# Side-chain swaps in a minibinder against a Ppx/GppA phosphatase domain

A tyrosine on one of the target's helices met the first and third helices of the binder, while target strands supplied a largely nonpolar surface for the rest of that third helix. The target was the Ppx/GppA phosphatase N-terminal domain-containing protein from a Bacillota bacterium, and the binder was a 71-residue minibinder. All structures and changes in binding were computed, not measured.

Target sequence: MDLQGPITMLDIGGGSTEIYTGTPEGQLLGGGSAQVGAVRMLERCGSCASSIEEEIERTLWPLVQETLGHHPANLVAVGGTATSLAAIIQNLDAYSDEAVTGVSFSLEEVRDSYAKLGRLSLKERRGLPSLQAGREDVIVPGAAILVKAAELLGFSRLYISAGDLLYGSLISSCINSS

Starting binder: NRRRRRLERYREILEILQSMSPEDFKAFFRRYVEENGADVSEEEIERRAREARDYLGVILNIFIRILERRQ

In silico complex, binder last:
Amino acid sequence: MDLQGPITMLDIGGGSTEIYTGTPEGQLLGGGSAQVGAVRMLERCGSCASSIEEEIERTLWPLVQETLGHHPANLVAVGGTATSLAAIIQNLDAYSDEAVTGVSFSLEEVRDSYAKLGRLSLKERRGLPSLQAGREDVIVPGAAILVKAAELLGFSRLYISAGDLLYGSLISSCINSS
Amino acid sequence: NRRRRRLERYREILEILQSMSPEDFKAFFRRYVEENGADVSEEEIERRAREARDYLGVILNIFIRILERRQ
């Protein structure tokens, strides 16, 4: 990754998805929130993949149009959906923020994971060692949002950030060094 | 209060990150990964450390600007 251009942050939540674009110099170029999220999609569309994907595209499109106007160079996904999917793609024995921060995936790897998860029952998803309890039913709509957002934005590769634990470790490292 | 505290926290973290040399950040990142049992090659640790340093600053600035707008 050469992060000299704008970076788009994609934050997939349960009720909404945020897309914001900033420069390496710290300028916020724009962004906002769309009423599409992993829980919201599960509640509206159930498990029908074509209904979910159509609703995601329709709802994200105004944010995607704005974001494309900023000419983003890199996509960074944050939040519980992104980090859970990263752990699943890597076949981790257990979830950890440390194992997912800084990793990148091709869009094809994300699509393959989305397709595989969609074929699993809830019981089979519970058997995945890296999937946290309580995420079994929302991980598939969440992955659909990630795939569709990356596709609409034209990215073939995306990066993952866990965020909060890394930030806590930074502060702890500073305190202990003094 | 919660929003103000989060904003202060993010600003503090950004200052720490900005004060670190590339070498200091790499050393921190190695400990972060290794302390939690990840089996990652030296080459991959270096690549992730370099790339994460670049985008974490941008992500923090995005969060800071969002929180400032909502005050």
């Amino acid at each position: 990754m050469d992060l000299q251009g704008p970076i788009t942050m994609l934050d997939i939540g349960g009720g909404s998805t945020e897309i914001y674009t900033g420069t390496p110099e710290g300028q916020l170029l724009g962004g906002g929130s769309a009423q599409v999220g992993a829980v919201r999609m599960l509640e509206r569309c159930g498990s029908c993949a074509s209904s979910i994907e159509e609703e995601i595209e329709r709802t994200l499109w105004p944010l995607v149009q704005e974001t494309l106007g900023h000419h983003p160079a890199n996509l960074v996904a944050v939040g519980g959906t992104a980090t859970s999917l990263a752990a699943i793609i890597q076949n981790l024995d257990a979830y950890s923020d440390e194992a997912v921060t800084g990793v990148s995936f091709s869009l094809e790897e994300v699509r393959d994971s989305y397709a595989k998860l969609g074929r699993l029952s809830l019981k089979e998803r519970r058997g995945l060692p890296s999937l946290q309890a309580g995420r079994e039913d929302v991980i598939v709509p969440g992955a659909a949002i990630l795939v569709k957002a990356a596709e609409l934005l034209g990215f073939s590769r995306l990066y993952i950030s866990a965020g909060d634990l890394l930030y806590g470790s930074l502060i702890s490292s500073c305190i202990n060094s003094s | 209060n919660r929003r103000r505290r989060r904003l202060e926290r993010y600003r503090e973290i950004l200052e720490i990150l900005q004060s670190m040399s590339p070498e200091d950040f790499k050393a921190f990142f190695r400990r972060y990964v290794e302390e939690n049992g990840a089996d990652v090659s030296e080459e991959e640790i270096e690549r992730r450390a370099r790339e994460a340093r670049d985008y974490l600053g941008v992500i923090l600035n995005i969060f800071i600007r969002i929180l400032e707008r909502r005050q």

Each variant was made from, and compared with, the best design so far, called the baseline.

## The strand surface and the flanking helix

The I62A variant, in helix 3, was predicted to bind far worse than the baseline. I62 had rested against target M9, Y20, T21, G22 and L28, and with alanine the binder could not be placed reliably. A methyl group was probably too small to fill this hollow.

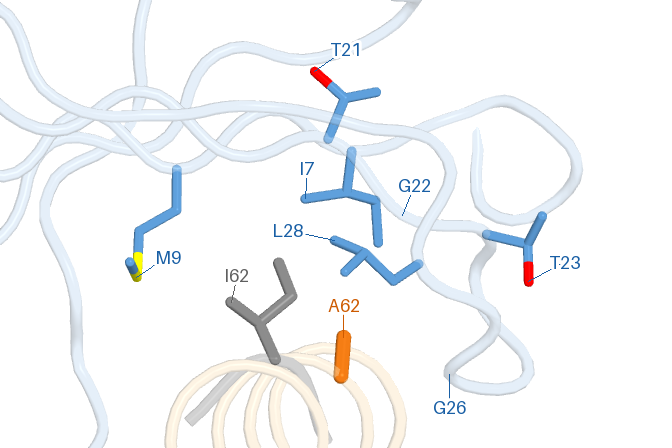
I62A near target M9, T21, G22 and L28, with the old side chain gray, the new one orange and target residues blue. Only one of the repeated predictions is pictured each time, with dashes for its possible hydrogen bonds; the description keeps to bonds found in a majority of the models.

E51T, also in helix 3, likely favored complex formation and was carried forward. Both side chains lay against target Y159, and binder R9 lost its contact with target I171, so the contacts did not explain the gain.

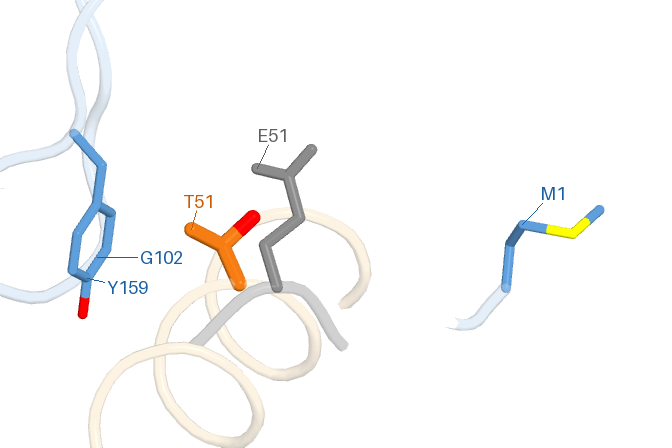
E51T beside target M1, G102 and Y159.

M20A with F25L was expected to leave the binder less able to bind, and was dropped. Loop residue M20 and helix 2 residue F25 had both covered target L170. Neither replacement held a steady contact and the binder shifted, suggesting that nonpolar bulk here helped seat it.

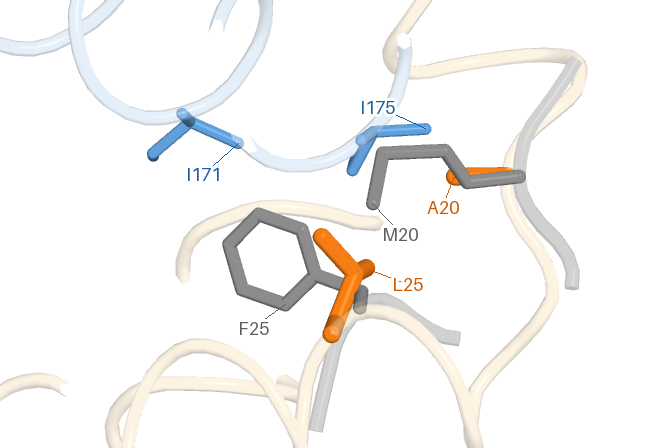
M20A and F25L near target I171 and I175, with the old binder laid onto the new pose.

The F63R variant was modelled as binding better and became the baseline. On helix 3, phenylalanine had touched target M9, whereas arginine formed a salt bridge with target D11. Pairing with an acid beside the nonpolar surface probably accounted for the gain.

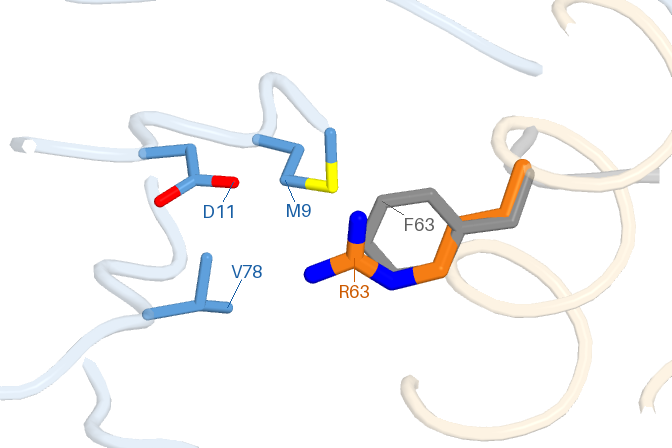
F63R with target M9, D11 and V78.

I13A with E35R likely left complex formation unaffected, so the baseline stood. On helix 1, position 13 traded target Y167 for I171. On helix 2, where E35 had no steady partner, arginine made a salt bridge with target E98 and a hydrogen bond to target S169. Lost packing may have offset these polar gains.

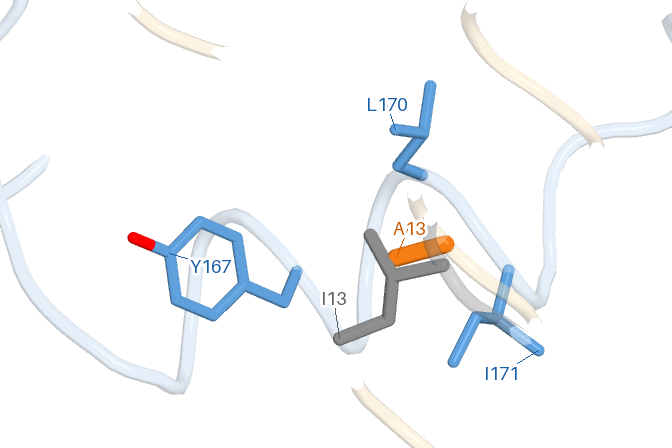
I13A near target Y167, L170 and I171.

## Around target E98 to V103

Together, I13L, F25A, R31N and R48Y were expected to leave the binder far less able to bind. R48, on helix 3, had hydrogen-bonded to the backbone of target E98 and T101, while tyrosine only leaned on target T101 and L166. L13 kept target Y167 and added I171, but positions 25 and 31 lost their faint contacts. The missing backbone bonds were a plausible cause, though no swap was isolated.

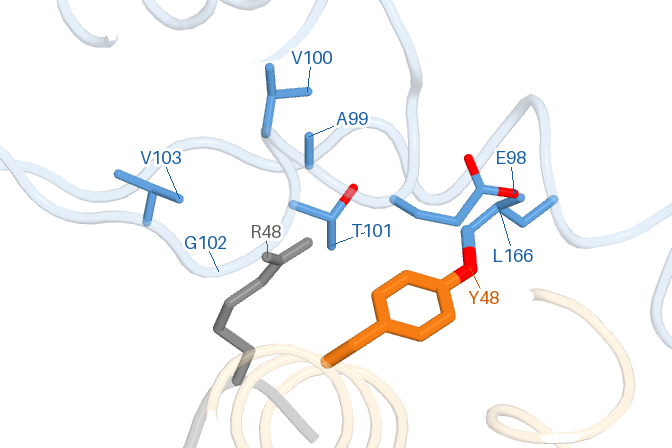
R48Y beside target E98, T101, G102 and L166.

The variant combining R9F, F29K, R48K and R70S was predicted to bind worse. K48 kept the charge and touched target V103 but made none of arginine's backbone bonds, and K29 let go of target T101. F9 settled against target Y167, and S70 lost a glancing contact with target Y20. Charge alone may have been insufficient at position 48.

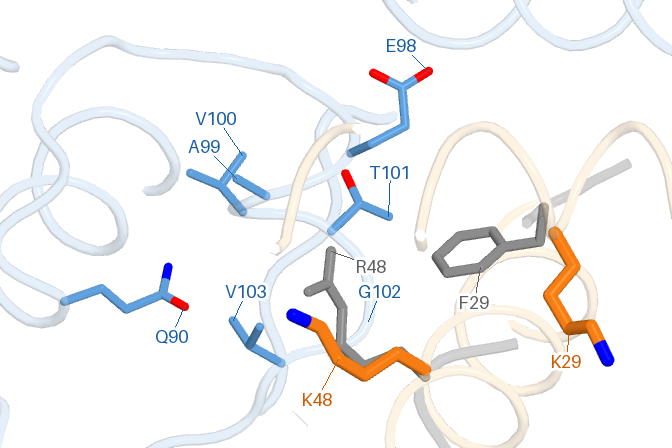
R48K and F29K near target E98, T101 and V103.

F29T, R31Q, Y32H and R48V together likely disfavored complex formation by a wide margin. The hydrogen bonds from Y32 and R48 to this target segment disappeared, and the binder moved. T29 and V48 now reached target Y167, H32 met target L170, and Q31 had no steady partner. The new contacts apparently could not replace the old anchoring.

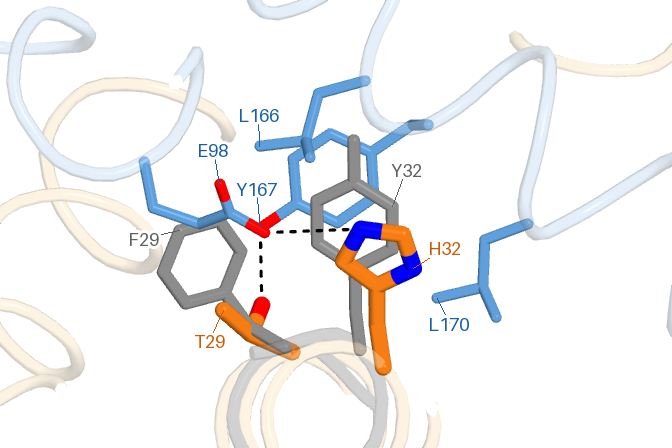
Y32H and F29T near target E98, Y167 and L170, with the old binder laid onto the new pose.

R48I with I66T was expected to weaken binding, and the baseline again stayed. I48 touched target G102, but its side chain could not donate hydrogen bonds. T66, farther along helix 3, still met target Y20. This fitted a role for arginine's long polar reach, although the more polar T66 could also have contributed.

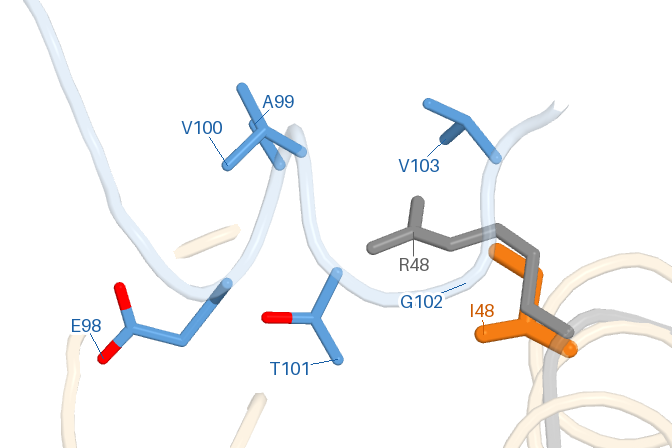
R48I beside target E98, T101, G102 and V103.

The Y32F and T51I variant had predicted binding equivalent to the baseline and was not kept. F32 lost the hydrogen bond to target T101 but stayed against target E98, L166 and S169, while I51 remained on target Y159. The ring at position 32 seemed to matter more than its hydroxyl.

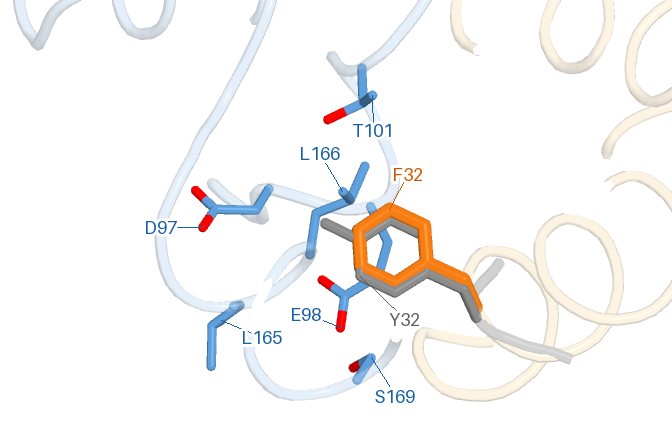
Y32F among target D97, E98, T101, L166 and S169.

## The target's N-terminus and adjoining strands

F28M with Y55F likely disfavored complex formation and was set aside. On helix 2, F28 had spanned target L166, S169, L170 and S173, of which methionine kept only L170. On helix 3, F55 stayed against target L3 and V76 but lost tyrosine's bonds to the backbone of target G102 and I160. The pair could not separate these losses.

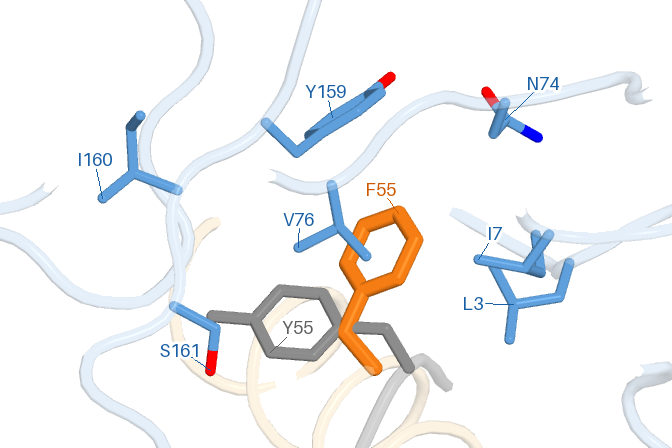
Y55F among target L3, V76, Y159 and I160.

D54K with I62M was expected to leave the binder far less able to bind. K54, on helix 3, turned a close approach of like charges into a salt bridge with target D2, but M62 lost target M9. As with I62A, the hollow appeared to prefer isoleucine's branched shape, although a cost from lysine was not excluded.

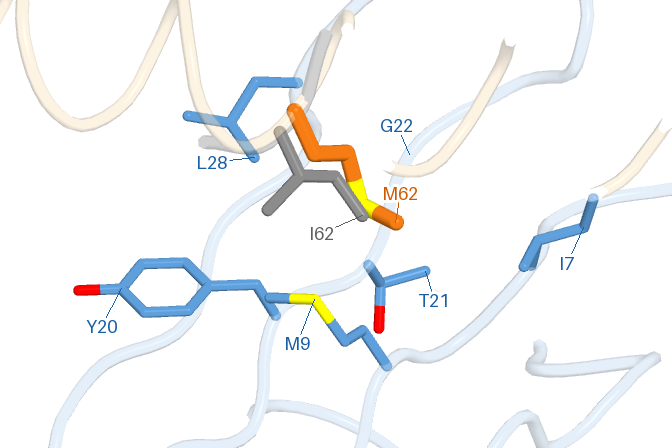
I62M with target M9, Y20, G22 and L28.

The Y55D and I62L variant was modelled as binding far worse. D55 touched only target M1, abandoning tyrosine's site around target L3 and V76, and L62 kept only target G22. A short, charged side chain at a largely nonpolar site and altered branching at position 62 were both plausible causes.

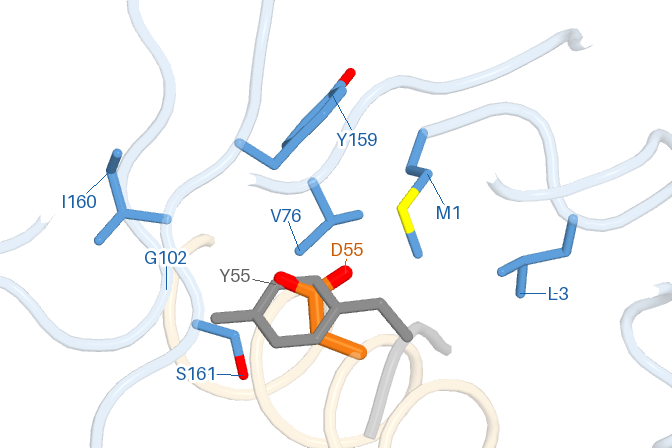
Y55D near target M1, L3, V76 and S161.

## The rim and the neighboring nonpolar patches

N36S with I66V likely favored complex formation, and both swaps entered the baseline. S36, on helix 2, still touched target E98, and V66 still touched target Y20. Binder R63 also gained contact with target M9, but otherwise the contacts offered little explanation.

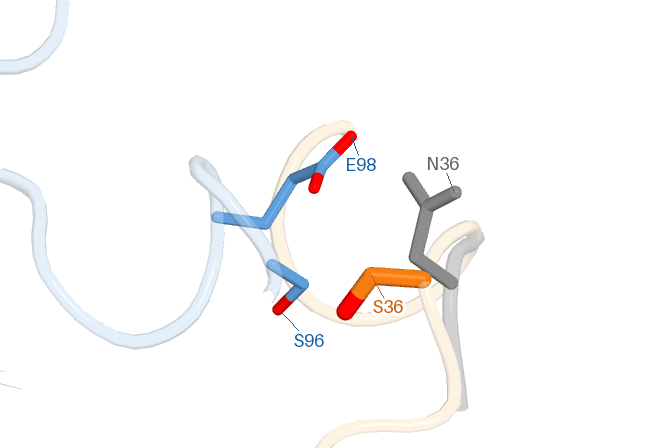
N36S beside target S96 and E98.

F28W, R50A, D54S and L56M together were expected to leave the binder about as able to bind, and were not adopted. W28 covered target L166 and L170 and hydrogen-bonded to target S173, while M56 added target Y167. S54 replaced the repulsion from target D2 with a hydrogen bond, but A50 gave up a salt bridge to that same acid. These effects may have cancelled.

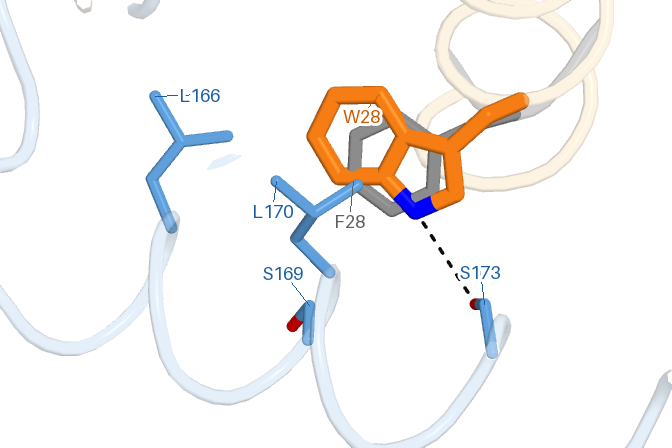
F28W against target L166, S169, L170 and S173.

The variant with I13A, E35R, D54S and I59L was predicted to bind better and became the baseline. A13 again touched target I171, and R35 again engaged target E98 and S169. S54 removed the like charge near target D2, although binder R50 lost its salt bridge there, and L59 kept target M9 and V76. Since I13A with E35R had been neutral earlier, D54S or I59L may have made the difference.

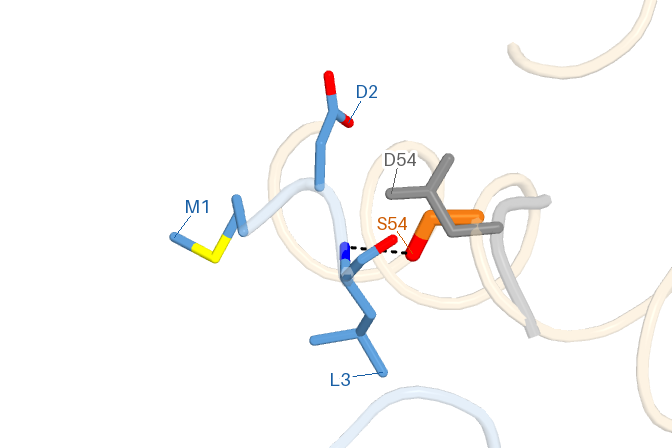
D54S beside target M1, D2 and L3.

Y55M likely left complex formation unaffected, and tyrosine stayed. Methionine lost the hydrogen bonds to target G102, I160 and S161 but still lay against target L3, V76 and S161. Nonpolar filling therefore seemed the main job here, which pointed toward F28M as a cost in the earlier pairing with Y55F.

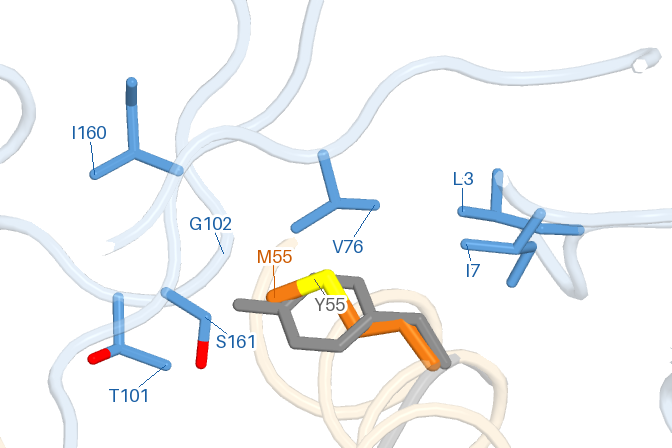
Y55M among target L3, V76, G102 and S161.

E12R, on helix 1, was expected to leave the binder just as able to bind and was not retained. Both side chains touched target I171, a nonpolar partner presumably indifferent to the sign of their charge.

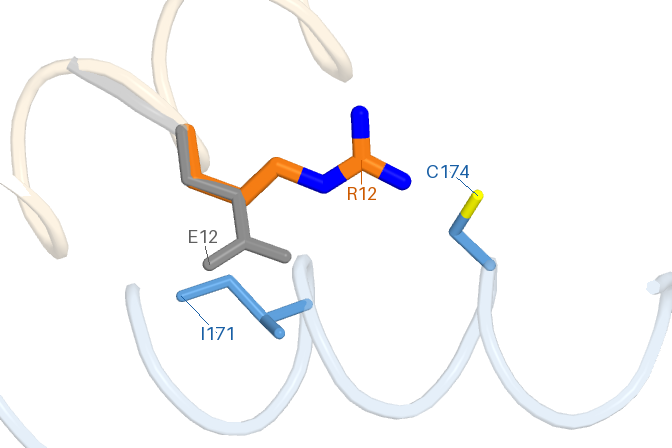
E12R near target I171 and C174.

## The whole interface

The best design carried I13A, E35R, N36S, E51T, D54S, I59L, F63R and I66V, and was predicted to bind far better than the start.

Final binder: NRRRRRLERYREALEILQSMSPEDFKAFFRRYVERSGADVSEEEIERRARTARSYLGVLLNIRIRVLERRQ

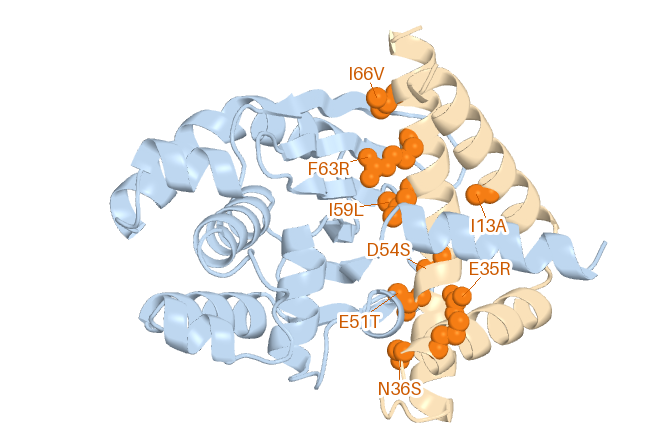
The final complex, with the target pale blue, the binder pale orange and side chains that differ from the start as orange spheres.

The predictions favored a nonpolar face on binder helix 3 against the target's strands, with isoleucine at 62, aliphatic residues at 59 and 66, and tyrosine or methionine at 55. Around that face, they favored arginine at 63 for target D11 and threonine over glutamate at 51. Combined swaps also pointed to arginine at 48 for the target backbone and to serine at 54 beside target D2.

On binder helix 2, the predictions favored aromatic rings at 28 and 32, with nonpolar bulk at 25 or loop position 20 near target L170. Positions 12 and 13 appeared more tolerant. The changes to avoid, on mostly combined evidence, were shrinking or reshaping I62, putting an acid at 55, replacing R48, and thinning the nonpolar cover over target L166 and L170.